Substitutions in a nanobody against an ABM domain-containing protein

The target is an ABM domain-containing protein from the PVC group: MIEIKTIAEFRVKGDQTEAFRSMLAGALVETRSFEGYKGVDIFEDQEKSVFYELSNWGSHSDYDRYLAWRTEQGIGDLLGPMLGGGFPEGFGVRKFEKADI

The starting nanobody, numbered sequentially along its chain: QVQLQESGGGLVQAGGSLRVSCAASGRTFRASVTAWFRQAPGKEREFLAAMFRDGITVYGDSVRGRFTISRDYAKNSVDLQLDGLRPEDTAVYYCAALIYSPGRRRGSSKLYWGQGTQVTVSS

Folding the sequences together gives this model.
Amino acid sequence: MIEIKTIAEFRVKGDQTEAFRSMLAGALVETRSFEGYKGVDIFEDQEKSVFYELSNWGSHSDYDRYLAWRTEQGIGDLLGPMLGGGFPEGFGVRKFEKADI
Amino acid sequence: QVQLQESGGGLVQAGGSLRVSCAASGRTFRASVTAWFRQAPGKEREFLAAMFRDGITVYGDSVRGRFTISRDYAKNSVDLQLDGLRPEDTAVYYCAALIYSPGRRRGSSKLYWGQGTQVTVSS
Repeated sequence: MIEIKTIAEFRVKGDQTEAFRSMLAGALVETRSFEGYKGVDIFEDQEKSVFYELSNWGSHSDYDRYLAWRTEQGIGDLLGPMLGGGFPEGFGVRKFEKADI
Repeated sequence: QVQLQESGGGLVQAGGSLRVSCAASGRTFRASVTAWFRQAPGKEREFLAAMFRDGITVYGDSVRGRFTISRDYAKNSVDLQLDGLRPEDTAVYYCAALIYSPGRRRGSSKLYWGQGTQVTVSS
């Protein structure tokens, strides 16, 4: 089983930054309870109103189940009006395996 | 199927107030978050306010201090009080909620939208 890291990027409209921060914090409650979750760190570029969500997961399949759940939930359409360009244009995610270094 | 329904829209003079309400048709609904948005003709949908299940509230910058989100336990609704209304507040107001539905792995929520209520503010 290969632990993975995901990096999600949210480009938020400048006048929605504080609201988005709170909405993201609320959404993470369910994330932290999801099977395979190992951790999350949130970073913010305040000048550009961009949030980075760095998450650790126990395996590719753990993250794939989480992503499928979020997709069916439809949270992207809830957050979209707060993103520059809407959803999915204001959102990106990459999945990585830990390098053996 | 859960359907959200907004009510309380209408025509009001600038400076006036309205209260819009969001309730589910049929059953009492449990939502992790209930949010209000608006959309004016030719504009993108704009976030206004949200209330989480634990009572925490969130406001968009454009309406902070003028709009107040609250829960009405008697009506089983999430309301948005619209004060100090201006002509630029004219829009269709929509509610949305992530409503819980039990799942096999864990309880899950899904996003539902209402059909909207028109608010028109005359100068």

All structures and binding outcomes here are computed predictions, not measurements.

Trial 1. Problem: What happens when the binder's CDR3 residue Ser109 changes to Ile? Solution: The result is a predicted loss. Serine donates or accepts a hydrogen bond with the target's Gln73, whereas isoleucine can only pack against Gln73 and Trp69. A new bond from the binder's Tyr100 to the target's Glu30 does not compensate, suggesting that the hydroxyl matters.

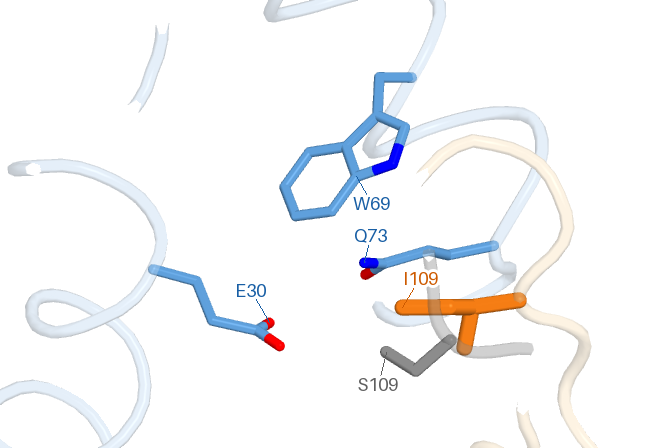
Ser109 to Ile near the target's Glu30, Trp69 and Gln73, with the old side chain gray, the new one orange and target residues blue. Here and below, any dashes link polar atoms that lie close in one sampled model; the text follows the consensus of the predictions, so the two can differ.

Trial 2. Problem: How does Ala96 to Trp, at the base of CDR3, fare? Solution: It brings a large predicted loss. Alanine only grazes the target's Leu78, and with tryptophan the complex cannot be placed reliably. The bulky ring probably lacks room.

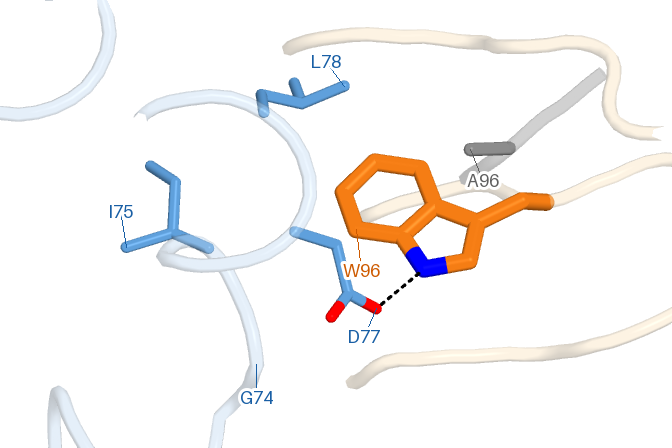
Ala96 to Trp, with the target's Gly74, Ile75, Asp77 and Leu78.

Trial 3. Problem: What does Arg106 to Pro do in CDR3? Solution: Predicted binding is essentially unchanged. Arginine brushes the target's Ser33 and proline makes no consistent contact, so the long, charged side chain seems dispensable.

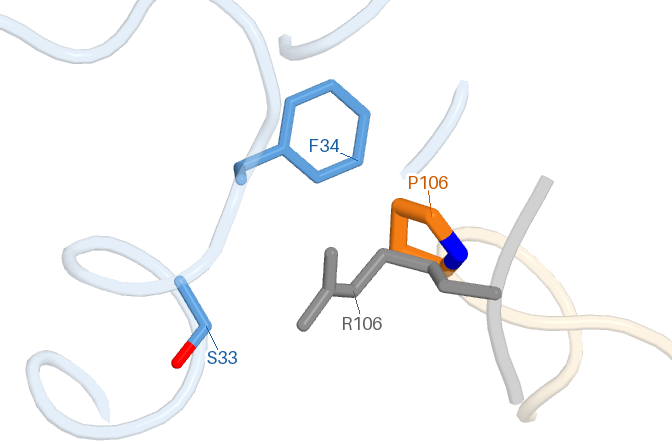
Arg106 to Pro, with the target's Ser33 and Phe34.

Trial 4. Problem: What about Arg106 to Met? Solution: The prediction stays level. Methionine trades the faint Ser33 contact for packing against the target's Glu30, and the backbone of the binder's Gly107 bonds to the target's Trp69. These additions bring no net benefit, and the starting design remains the baseline.

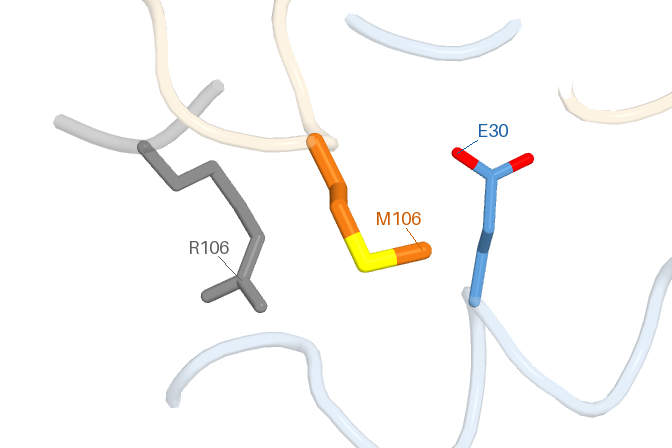
Arg106 to Met beside the target's Glu30, with the old binder laid onto the new pose.

Trial 5. Problem: What follows from Ala50 to Val in CDR2? Solution: A loss is predicted. Valine packs against the target's Met23, which alanine hardly reaches, but the binder's Val33 loses Met23 and its Phe52 loses the target's Gly26. The branched side chain may crowd its neighbours out of place.

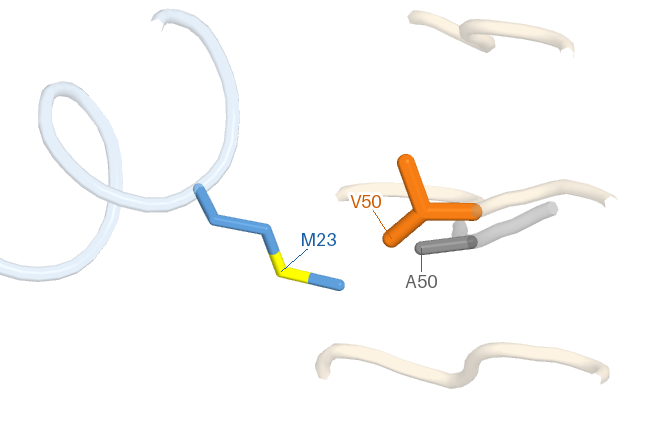
Ala50 to Val, with the target's Met23.

Trial 6. Problem: How does Asp54 to Asn in CDR2 compare? Solution: It gives a predicted gain and becomes the baseline. Neither residue touches the target consistently, though the binder's Phe47 replaces Val33 against the target's Met23. The contacts do not explain the result; removing a negative charge may help near an acidic target.

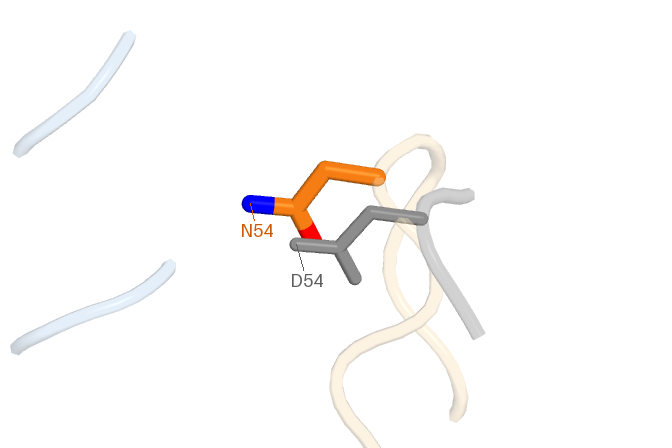
Asp54 to Asn, with no target residue close enough to be drawn.

Trial 7. Problem: With Asn54 in place, what does Phe52 to Leu do in CDR2? Solution: There is no appreciable predicted change. The ring rests on the target's Met23 and Gly26, while leucine only skims Ser22 and Met23. The binder's Val33 now packs against the target's Met23 and Leu78, perhaps offsetting this. The baseline keeps Phe52.

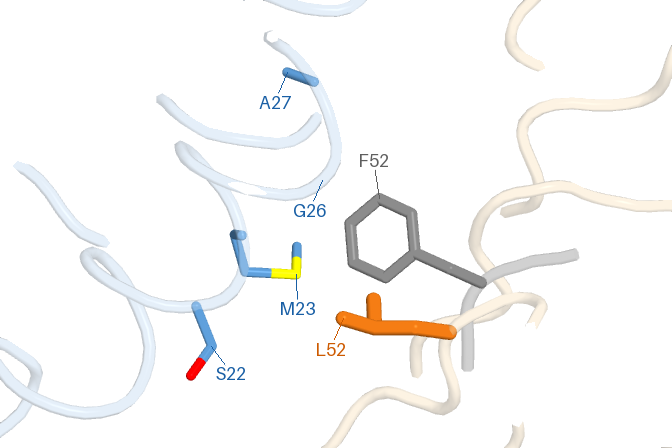
Phe52 to Leu, with the target's Ser22, Met23, Gly26 and Ala27.

Trial 8. Problem: What is the effect of Ser32 to Asn in CDR1? Solution: This substitution is a predicted loss. Serine has only a glancing contact with the target's Glu30, and asparagine forms a hydrogen bond to it. The contacts leave the decline unexplained, but an added bond evidently need not improve a design.

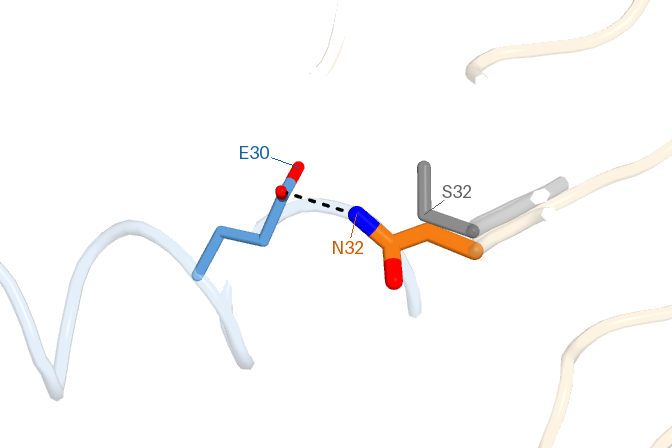
Ser32 to Asn, with the target's Glu30.

Trial 9. Problem: What happens with Val33 to Ser in CDR1? Solution: The predicted loss is large. Both residues lie just within reach of the target's Leu78. The binder's Leu98 loses the target's Ile75, while Ser109 adds bonds to the target's Glu30 and Gln73. Valine may support the surrounding nonpolar packing in a way a small polar residue cannot.

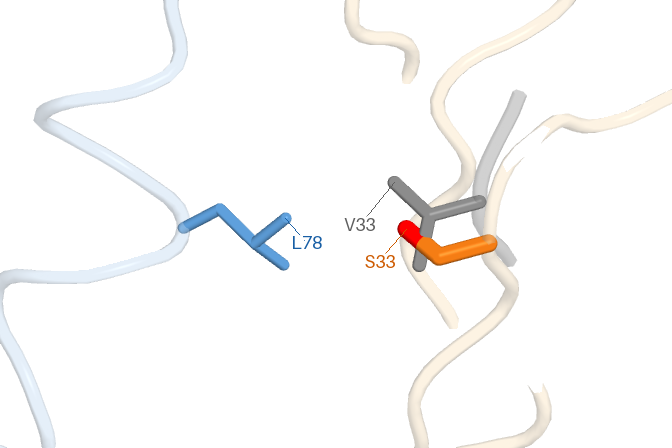
Val33 to Ser, with the target's Leu78.

Trial 10. Problem: How does Leu111 to Phe in CDR3 turn out? Solution: A large loss is predicted. Leucine packs against the target's Gly74, Asp77 and Leu78 and shares a backbone hydrogen bond with Gln73. Phenylalanine keeps that bond and swaps Asp77 for Ile75, but the binder's Leu98 loses Ile75 and Leu78, and Ser109 loses its bond to Gln73. The ring appears to displace its neighbours.

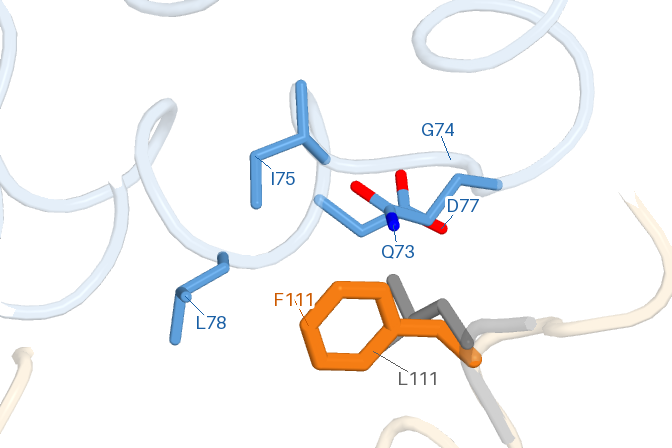
Leu111 to Phe, with the target's Gln73, Gly74, Ile75, Asp77 and Leu78.

Trial 11. Problem: And Leu111 to Lys? Solution: This too is a large predicted loss. Lysine forms a salt bridge with the target's Asp77 but gives up Gly74, Leu78 and the backbone bond to Gln73. The salt bridge from the binder's Glu44 to the target's Lys13 also disappears. Leucine's nonpolar fit seems worth more than the new charge pair.

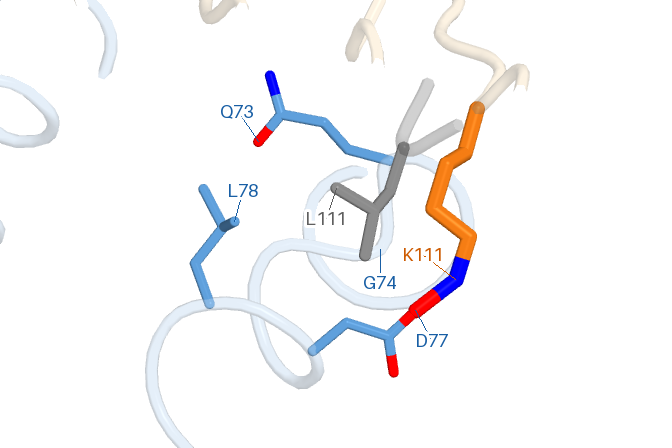
Leu111 to Lys, with the target's Gln73, Gly74, Asp77 and Leu78.

Trial 12. Problem: What does Val33 to Ala do? Solution: It yields a predicted loss, milder than with serine. Alanine gives up valine's light contact with the target's Leu78. Together, the two variants suggest that shrinking this side chain is costly and making it polar costlier still.

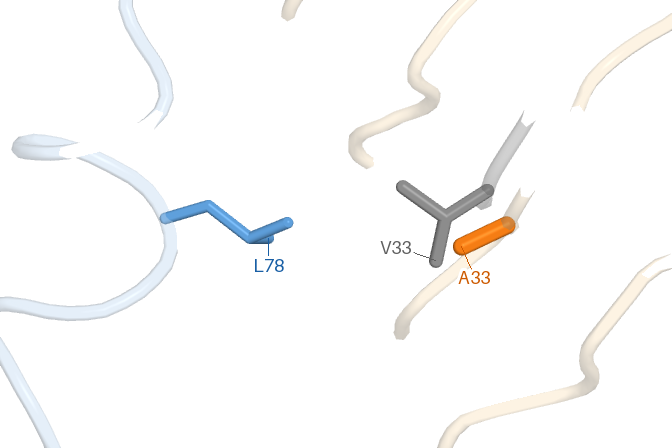
Val33 to Ala, with the target's Leu78.

Trial 13. Problem: What comes of Ser108 to Ala in CDR3? Solution: Neither gain nor loss is predicted. Both residues merely graze the target's Trp69, so this hydroxyl appears to contribute little. The baseline retains serine.

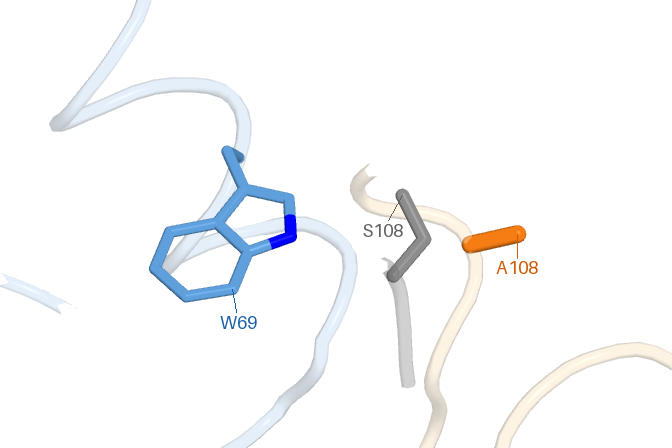
Ser108 to Ala, with the target's Trp69.

Trial 14. Problem: How does Val58 to Ser in CDR2 fare? Solution: A large predicted gain makes this the baseline, with Asn54 carried along. Valine packs against the target's Ala19 and Ser22, whereas serine bonds to the Ala19 backbone and reaches Met23. The binder's Phe47 gains packing and a backbone bond with the target's Gln16. The smaller residue may let this face sit closer, even though the binder's Glu46 now approaches the target's like-charged Asp15.

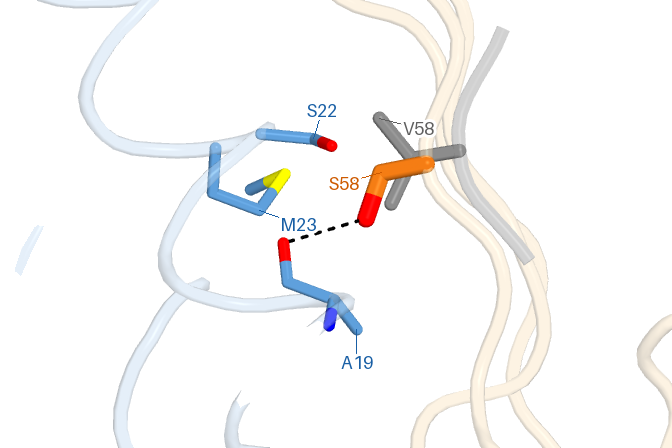
Val58 to Ser, with the target's Ala19, Ser22 and Met23.

Trial 15. Problem: What does Ser58 to Ala change? Solution: Predicted binding holds steady. Alanine cannot make serine's hydrogen bond, yet it packs against the target's Ala19 and Met23, and the binder's Ala50 and Ile56 add packing. Small size, more than the hydroxyl, therefore seems to explain the advantage over valine. Ser58 stays in the baseline.

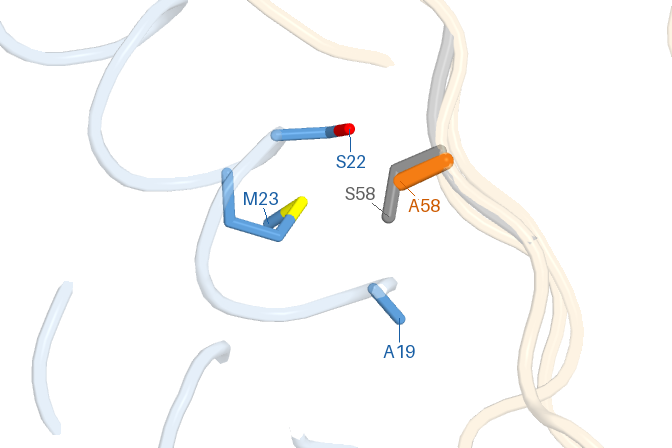
Ser58 to Ala, with the target's Ala19, Ser22 and Met23.

Trial 16. Problem: What does Phe52 to Leu do with Ser58 present? Solution: This time it causes a large predicted loss. Leucine keeps the target's Gly26 but loses Met23, and the binder's Ser58 loses both Met23 and its bond to the target's Ala19. Since the same substitution is neutral alongside Val58, the ring may be needed to hold the arrangement that Ser58 allows.

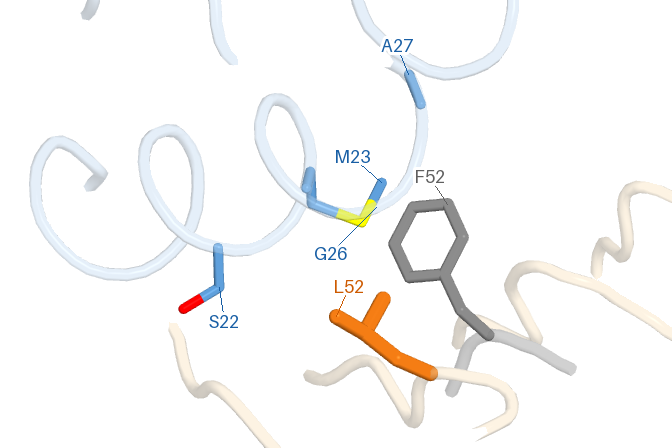
Phe52 to Leu, with the target's Ser22, Met23, Gly26 and Ala27.

The best design overall combines Asp54 to Asn with Val58 to Ser, for a large predicted gain over the start and a confidently modelled interface: QVQLQESGGGLVQAGGSLRVSCAASGRTFRASVTAWFRQAPGKEREFLAAMFRNGITSYGDSVRGRFTISRDYAKNSVDLQLDGLRPEDTAVYYCAALIYSPGRRRGSSKLYWGQGTQVTVSS

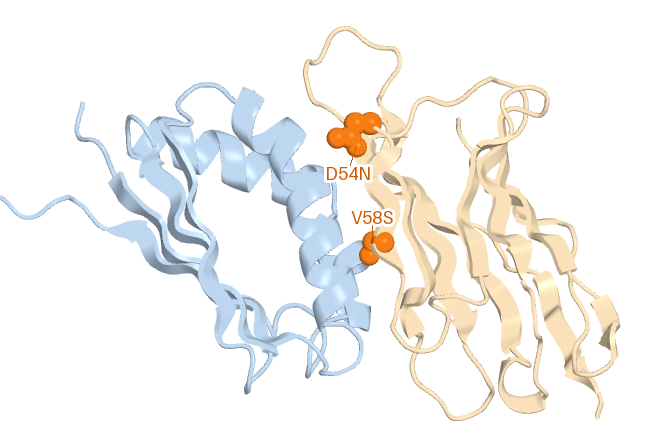
The whole final complex, with the target pale blue, the binder pale orange and the side chains that differ from the start as orange spheres.

The predictions favor a binder that covers two helical patches of this target. Around the target's Ala19, Met23 and Gly26, they favor a small serine or alanine at binder position 58, paired with Phe52, and alanine over valine at 50. The binder's Phe47 also packs here, though it is never varied. Nearby, neutral Asn54 does better than aspartate.

Along the target's Gln73 to Leu78, they favor leucine at binder position 111, a hydrogen-bonding serine at 109, a small alanine at 96 and nonpolar valine at 33. The binder's Leu98 and Phe37 complete this packing in the model, while positions 106 and 108 tolerate the substitutions tried.

The predictions argue against extra bulk at binder positions 50, 96 and 111, a smaller residue at 33, asparagine at 32, and trading a snug nonpolar fit for a salt bridge. They also show that a substitution tolerated in one baseline can be costly in another.